The target is the lipid/polyisoprenoid-binding YceI-like domain-containing protein from Actinomycetes.

Its sequence: MQNINGTYTLDASHSRVGFVARHAMVTKVRGHFNDAEATITIGEDSTVNGTVQSASIDTGNAERDAHVRGEDFFHVEEFPTITFESTEISINGNEAKVKGNLTIKGTTKPVTFNVEINGVAEDPFGNTRLGFEASTKINRKDFGIDFNAPLNTGGMLVSEEIKLEIEGSAIRQS

Our starting minibinder: GPPLTKEEAREIADQVIARIRHTEAGEILTEFARNSLADFQAGKIDKRRFILILVEIAGDNEPAMEVVRAAIRRYLN

The predicted pose of the binder on its target:
């Protein structure tokens, strides 16, 4: 494994902070947040700290995005940010587990991201870039996102389980 | 905006259903629309919640979303 130690800043223009929910029990709805920042430190005491602007939600559907910004979902006027602060990071080869506290809509819950480190490369401008993919699953109701349209026989229009998917590039600052 | 009557809600739901029924998830989406209509007519959800559920049902189906968009303009603004 290449030496990947350093402090990195997420390159938002080459990254996607996304999510997946199941819709009508059979299809998937995908979206992402257009405004995200993160600092990644890899070394003896590794850390990850990230902030997402909740109003930057983008599902490709303006009516859904407006609804999701509202009080039934993110309520962005009261809760403008979604944050993650790592508590424990273990790296084994090109895989990592990043445990931390995820805060959505004012509620903080521990989650663990499963991370694949794709490598480190130099770009044409002399930057050292870290490539990675991260994912985890959450239950939206644990964070007070309780938009429910159930069937009498069970099932939900929008799944409670949400997969968080991050495909990222970060630039070493030091 | 003005109140939404039970008959107006049925008309909106029927128009959405007509536009989604032949899609891959059309039968399931129709059931969600009918359940939401019934809940609205029973007073279990208000007009705002009913219309927002229709946003999710219409999804990326633009003809259905045009119906929902008109309802938003008339009843929620």
């Amino acid at each position: 494994m290449q030496n990947i130690n350093g402090t990195y800043t997420l390159d938002a223009s080459h990254s996607r902070v996304g999510f997946v929910a199941r819709h009508a029990m059979v299809t998937k709805v995908r979206g992402h947040f257009n405004d995200a920042e993160a600092t990644i430190t890899i070394g003896e005491d590794s850390t990850v700290n990230g902030t997402v602007q909740s109003a930057s939600i983008d599902t490709g559907n303006a009516e859904r995005d407006a609804h999701v910004r509202g009080e039934d979902f993110f309520h962005v006027e009261e809760f403008p940010t979604i944050t993650f602060e790592s508590t424990e990071i273990s790296i084994n080869g090109n895989e990592a587990k990043v445990k931390g506290n995820l805060t959505i809509k004012g509620t903080t819950k521990p989650v663990t991201f499963n991370v694949e480190i794709n490598g480190v490369a130099e770009d044409p401008f002399g930057n050292t870039r870290l490539g990675f993919e991260a994912s985890t699953k959450i239950n939206r109701k644990d964070f007070g996102i309780d938009f429910n349209a159930p069937l009498n026989t069970g099932g939900m229009l929008v799944s409670e389980e949400i997969k968080l998917e991050i495909e990222g590039s970060a630039i070493r600052q030091s | 905006g003005p109140p939404l009557t039970k008959e107006e809600a049925r008309e909106i739901a029927d128009q959405v259903i007509a536009r989604i029924r032949h899609t891959e998830a059309g039968e399931i989406l129709t059931e969600f629309a009918r359940n939401s209509l019934a809940d609205f007519q029973a007073g279990k959800i208000d007009k705002r919640r009913f219309i927002l559920i229709l946003v999710e049902i219409a999804g990326d189906n633009e003809p259905a979303m045009e119906v929902v968009r008109a309802a938003i303009r008339r009843y929620l603004n």

The structures and binding effects we discuss are all computed, so experiments might tell a different story.

## Candidate 1: positions 29 and 35

Relative to the template, our best design so far, L29T+N35L is predicted to make a poorer binder. In binder helix 2, Leu29 rests against target Ala24, while Asn35 only grazes the target loop around Pro150. The shorter, more polar threonine may weaken the alanine contact, but the variant has no reliable pose to check. We keep the starting design.

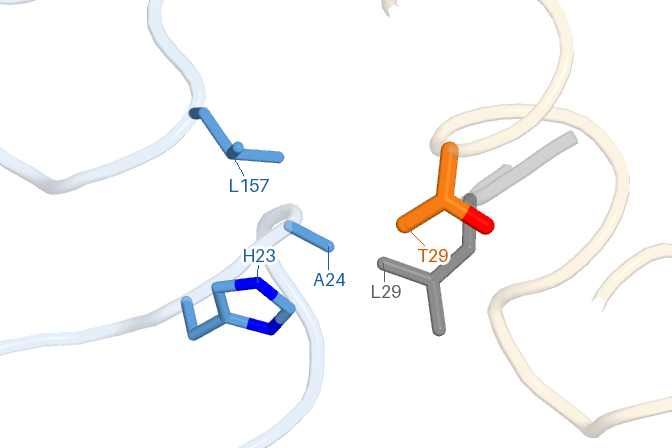
L29T beside target His23, Ala24 and Leu157, with the old side chain gray, the new one orange and target residues blue. Here and below, any dashes link polar atoms that lie close in one sampled model; the text goes by what most predictions agree on, which may be fewer bonds.

## Candidate 2: positions 32 and 53

In the F32I+I53V variant, modelled binding is weaker than in the template. The binder's Phe32 spans target Ala24, Ala149, Pro150, Leu151, Met156 and Leu157, and its Ile53, in helix 3, meets target Phe147 and Ala149. Shrinking both may leave this greasy surface poorly covered, though the new arrangement is uncertain.

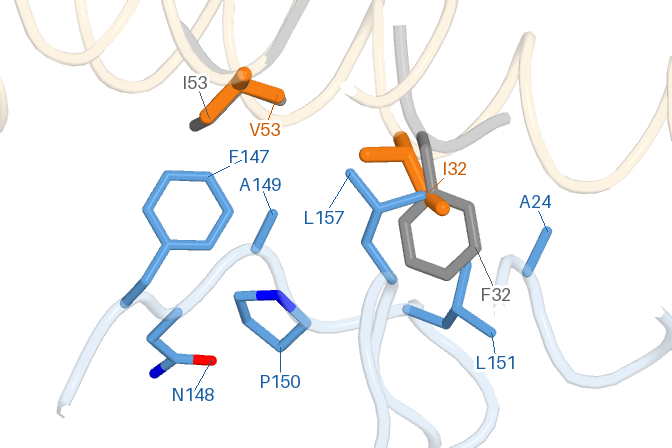
F32I+I53V among target Ala24, Phe147, Ala149 and Leu157.

## Candidate 3: positions 25 and 32

With A25W+F32M, predicted affinity decreases. Ala25, in a binder loop, just brushes target Val26. Tryptophan adds considerable bulk there, while methionine replaces the flat Phe32 ring with a flexible chain. Without a trustworthy structure, we cannot single out either mutation.

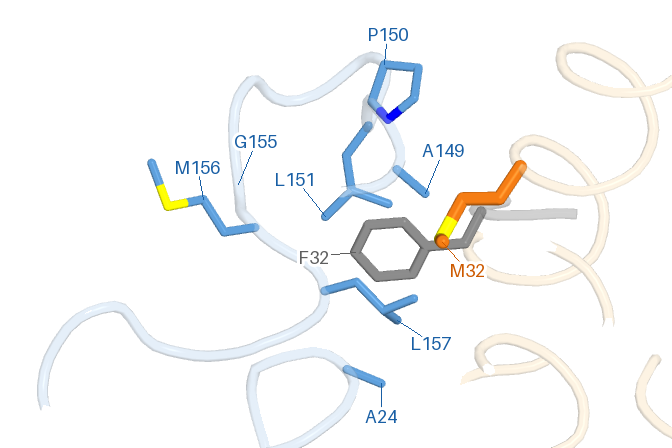
F32M near target Ala24, Leu151, Met156 and Leu157.

## Candidate 4: positions 29 and 32

L29F+F32M is expected to make a poorer binder than the template. Helix 2 gains a ring beside target Ala24 and loses one a turn later. Perhaps the placement of hydrophobic bulk matters more than its amount, but the new contacts are unresolved.

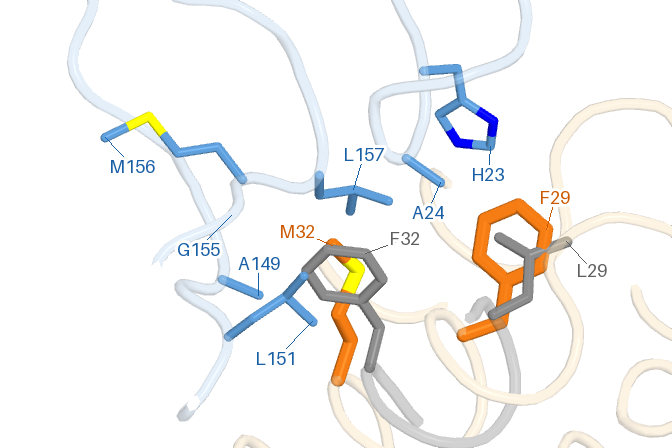
L29F+F32M beside target His23, Ala24, Leu151 and Leu157.

## Candidate 5: positions 31 and 32

In the E31D+F32T variant, computed binding is about as strong as in the template. Binder Thr32 only skims the patch that phenylalanine covers. Binder position 31 trades packing against target Leu151 for a hydrogen bond to target Asn152, and binder Ile28 shifts from target Val26 to Leu151. These gains may offset the lost packing, so the ring appears replaceable in some settings. The template stays.

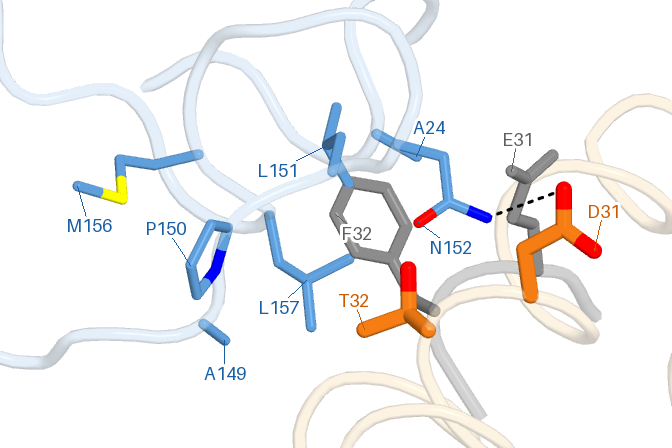
E31D+F32T with target Pro150, Leu151, Asn152 and Leu157.

## Candidate 6: positions 55 and 69

The V55H+R69H variant's predicted affinity falls. Binder Val55 lies against target Glu63 and Arg64, and binder Arg69, in helix 4, forms a salt bridge with that glutamate. Histidine, shorter than arginine and mostly neutral, probably replaces the bridge poorly, although we have no dependable pose.

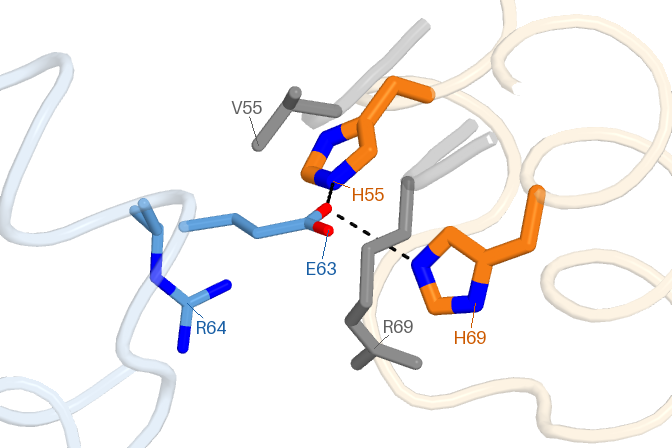
V55H+R69H facing target Glu63 and Arg64.

## Candidate 7: positions 53 and 59

Compared with the template, I53F+G59L gives a poorer predicted binder. Binder Ile53 already fits against target Phe147 and Ala149, and Gly59, in a binder loop, hydrogen-bonds through its backbone to target Asn61. The variant cannot be placed reliably, but a ring could crowd the first site, and leucine could strain a turn that suits glycine.

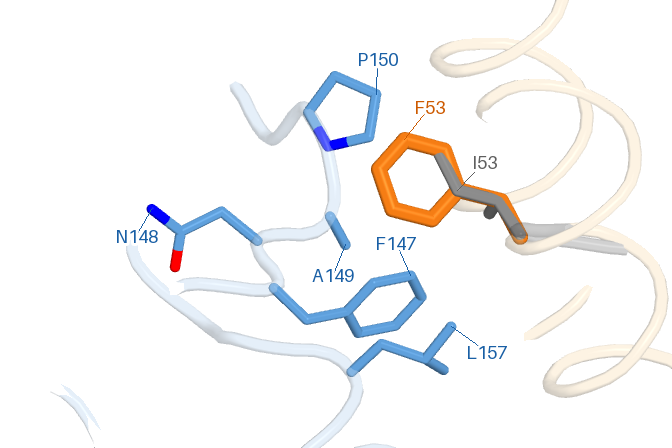
I53F near target Phe147, Ala149 and Leu157.

## Candidate 8: positions 49 and 52

In the R49H+L52H variant, modelled binding is stronger than in the template. Both mutations sit in binder helix 3. Position 49 gives up its salt bridge to target Asp72, stays against target Phe147 and gains a hydrogen bond to the backbone of target Asn148. Binder His52 keeps leucine's packing against target His67, adds a hydrogen bond to it and reaches Phe147 too.

Histidine's ability to pack and hydrogen-bond at once plausibly suits this mixed surface, even though binder Ile28 loses target Ala24 and Val26. We carry both mutations forward.

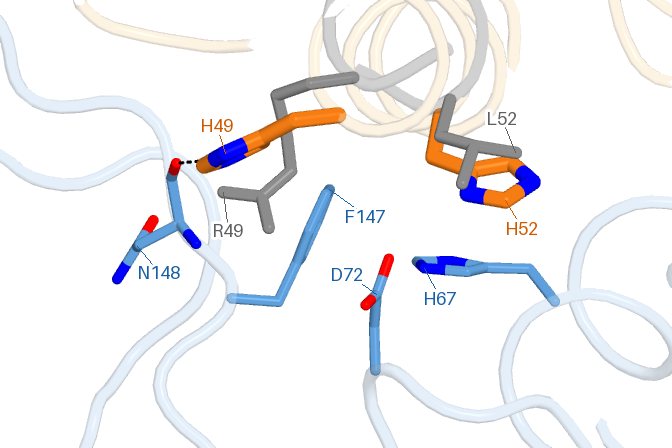
R49H+L52H with target His67, Asp72, Phe147 and Asn148.

## Candidate 9: positions 56 and 60

With E56D+D60Y, predicted affinity increases. In binder helix 3, Asp56 retains glutamate's backbone hydrogen bond to target His23 and salt bridge with Arg64, but no longer reaches target Phe147 or Val158. In the following binder loop, Asp60 hardly meets target Asn61, whereas Tyr60 lies against target Gly60 and Asn61 and hydrogen-bonds to Arg64 and the Thr59 backbone. Binder Asn35 also gains a hydrogen bond to the backbone of target Pro150.

Tyrosine's reach is an appealing explanation, but the mutations arrive together. Both enter the template.

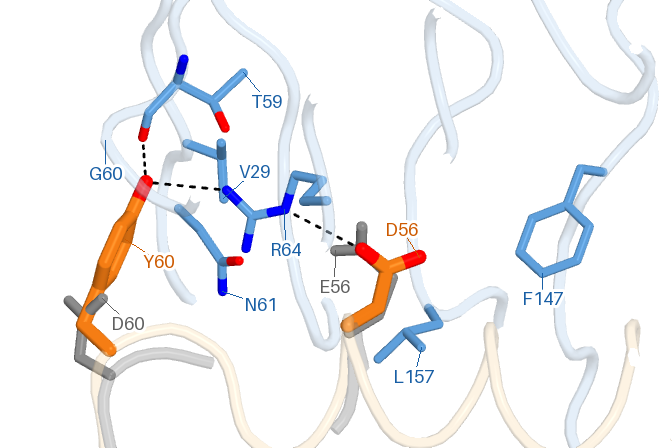
E56D+D60Y beside target Thr59, Gly60, Asn61 and Arg64.

## Candidate 10: positions 28 and 57

Against this template, I28M+I57L is predicted to make a poorer binder. Both binder positions keep their target partners, Ala24 and Leu157 respectively. Elsewhere, binder Asn35 loses its hydrogen bond to target Pro150, while binder Asp39 gains one to the backbone of target Leu151. That exchange does not clearly explain the decline.

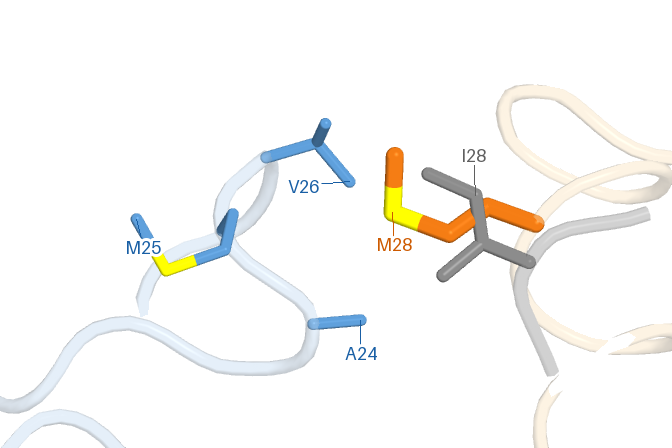
I28M near target Ala24, Met25 and Val26.

## Candidate 11: positions 59 and 69

In the G59L+R69M variant, computed binding is far weaker than in the template. Uncharged methionine cannot preserve binder Arg69's salt bridge with target Glu63, and leucine may distort the binder loop facing target Asn61. No convincing pose emerges, and either could be responsible.

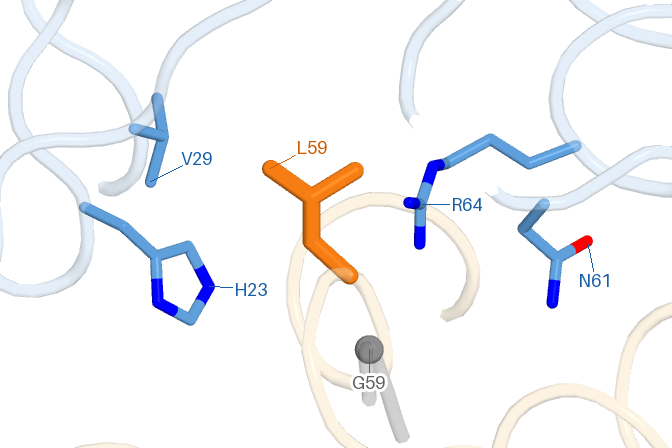
G59L beside target His23, Val29, Asn61 and Arg64.

## Candidate 12: positions 32 and 55

The F32W+V55I variant's predicted affinity drops sharply. Both mutations enlarge binder residues already in contact: Phe32 against the target loop around Met156, and Val55 against target Glu63 and Arg64. Crowding is a reasonable guess, though the resulting geometry is unclear.

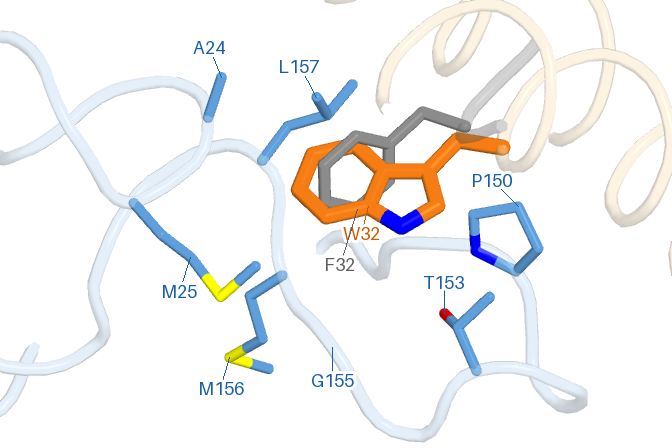
F32W among target Ala24, Met25, Pro150 and Met156.

## Candidate 13: positions 56 and 60

Relative to the template, D56E+Y60F is expected to make a poorer binder. Binder Glu56 keeps the bonds to target His23 and Arg64 and adds some packing. Binder Phe60 still covers target Gly60 and Asn61 but, lacking a hydroxyl, loses the hydrogen bonds to Thr59 and Arg64. This suggests the hydroxyl matters, although the second mutation and packing lost elsewhere could contribute.

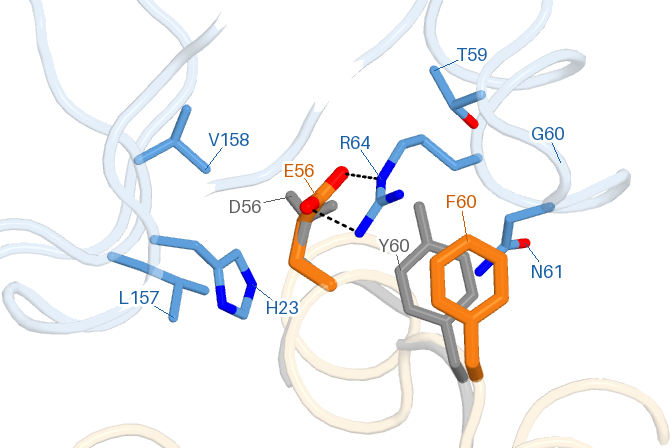
D56E+Y60F with target His23, Thr59, Asn61 and Arg64.

## Candidate 14: positions 48 and 72

In the R48I+I72V variant, modelled binding is much weaker than in the template. Before mutation, Arg48 in binder helix 3 has no consistent target partner, and Ile72 in helix 4 touches target Glu63. These contacts do not explain so large a loss, and the variant's own pose is uncertain.

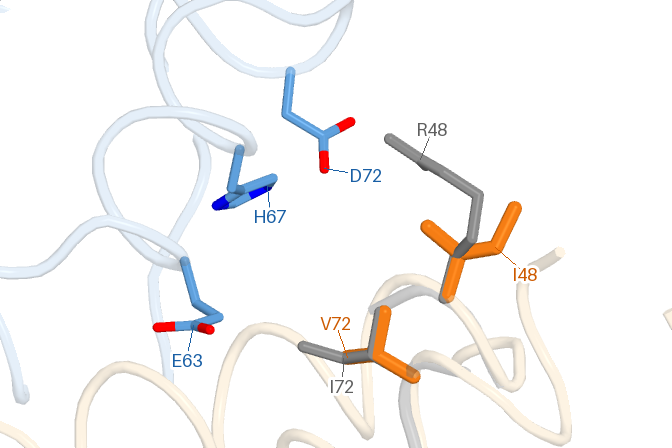
R48I+I72V laid onto the template's pose, near target Glu63, His67 and Asp72.

## Candidate 15: positions 31 and 49

With E31F+H49E, predicted affinity falls steeply. Binder Glu31 only brushes target Leu151 in this template, whereas binder His49 engages target Phe147 and the Asn148 backbone. A carboxylate may suit that site poorly, but we lack a reliable structure and cannot separate the two mutations.

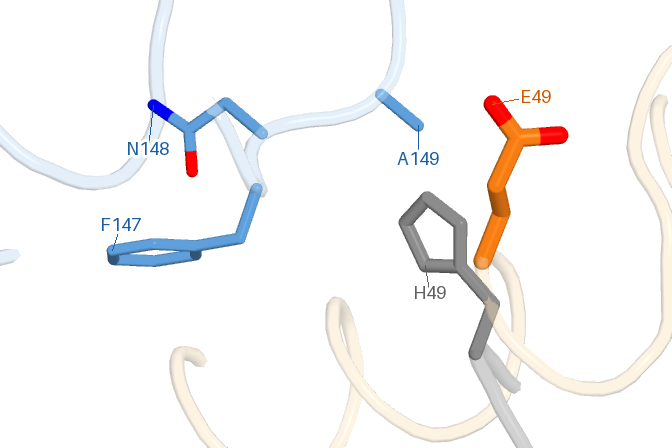
H49E facing target Phe147, Asn148 and Ala149.

## Candidate 16: positions 56 and 72

D56A+I72A gives a far poorer predicted binder than the template. Alanine cannot make binder Asp56's salt bridge with target Arg64, and offers less surface than binder Ile72 to target Glu63. The pose is unresolved, but the cost probably comes from removing contacts without supplying replacements.

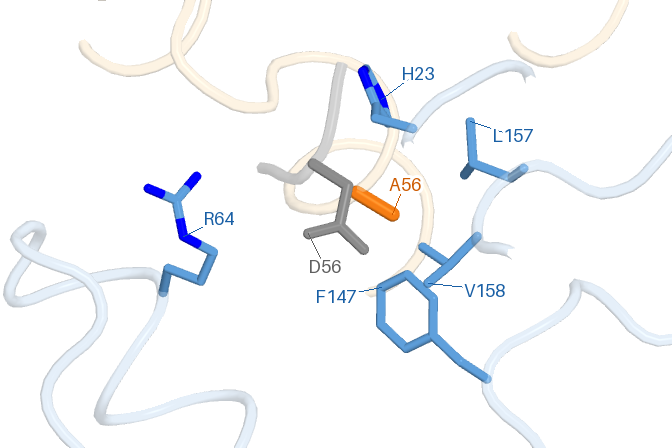
D56A near target His23, Arg64, Phe147 and Leu157.

## Candidate 17: positions 25 and 56

In the A25N+D56W variant, computed binding is far stronger than in the template. Binder Trp56 gives up the salt bridge but keeps the backbone hydrogen bond to target His23. Its large ring nestles among target Val29, Arg64, Val68, Phe73, Phe147 and Val158, and it hydrogen-bonds to target His67. In the binder loop, Asn25 settles against target Val26, which alanine only grazes, while binder Ile28 moves from target Ala24 to Met25.

Filling that largely hydrophobic pocket plausibly outweighs the lost charge pair, though no variant isolates tryptophan. We keep both mutations.

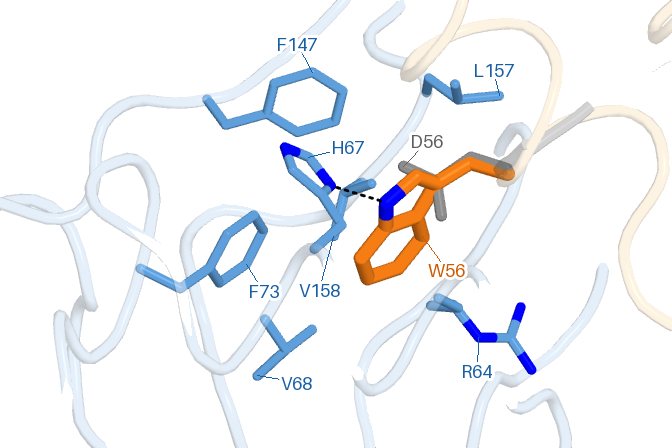
D56W among target Arg64, His67, Val68, Phe73, Phe147 and Val158.

## What the predictions favor

The best design overall is candidate 17, which carries A25N+R49H+L52H+E56W+D60Y relative to the start and is predicted to bind far better.

Its sequence: GPPLTKEEAREIADQVIARIRHTENGEILTEFARNSLADFQAGKIDKRHFIHILVWIAGYNEPAMEVVRAAIRRYLN

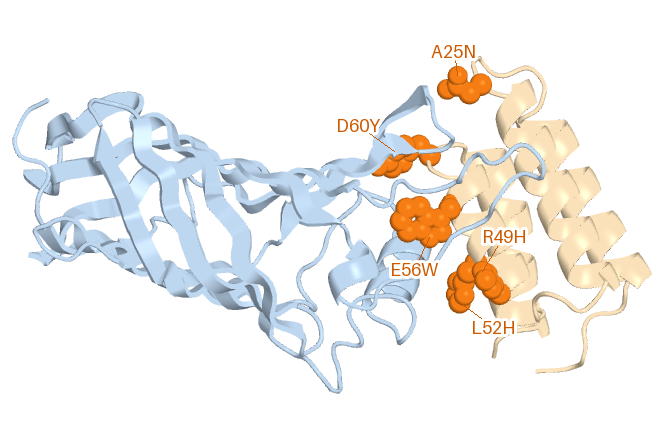
The final complex, with the target pale blue, the binder pale orange and side chains that differ from the start as orange spheres.

The predictions favor an interface built around binder helix 3 and the following loop, using rings that both pack and hydrogen-bond. That means tryptophan at 56 in the pocket lined by target Phe73 and Phe147, tyrosine at 60 beside target Thr59 and Arg64, and histidines at 49 and 52 facing target Asn148 and His67.

Around these, they favor keeping the binder's Asn25, its aliphatic Ile53, Val55, Ile57 and Ile72, its flexible Gly59, and its positive Arg69 opposite target Glu63. Binder Arg48 also looks worth retaining, since it pairs with target Asp72 in the final design. Phenylalanine suits binder position 32, although threonine does about as well alongside Asp31.

Because every mutation comes with a partner, the warnings remain inferences: avoid tryptophan at 32, extra bulk at 53, 55 or 59, an acid at 49, loss of the charge at 69, and stripping 56 and 72 down to alanine.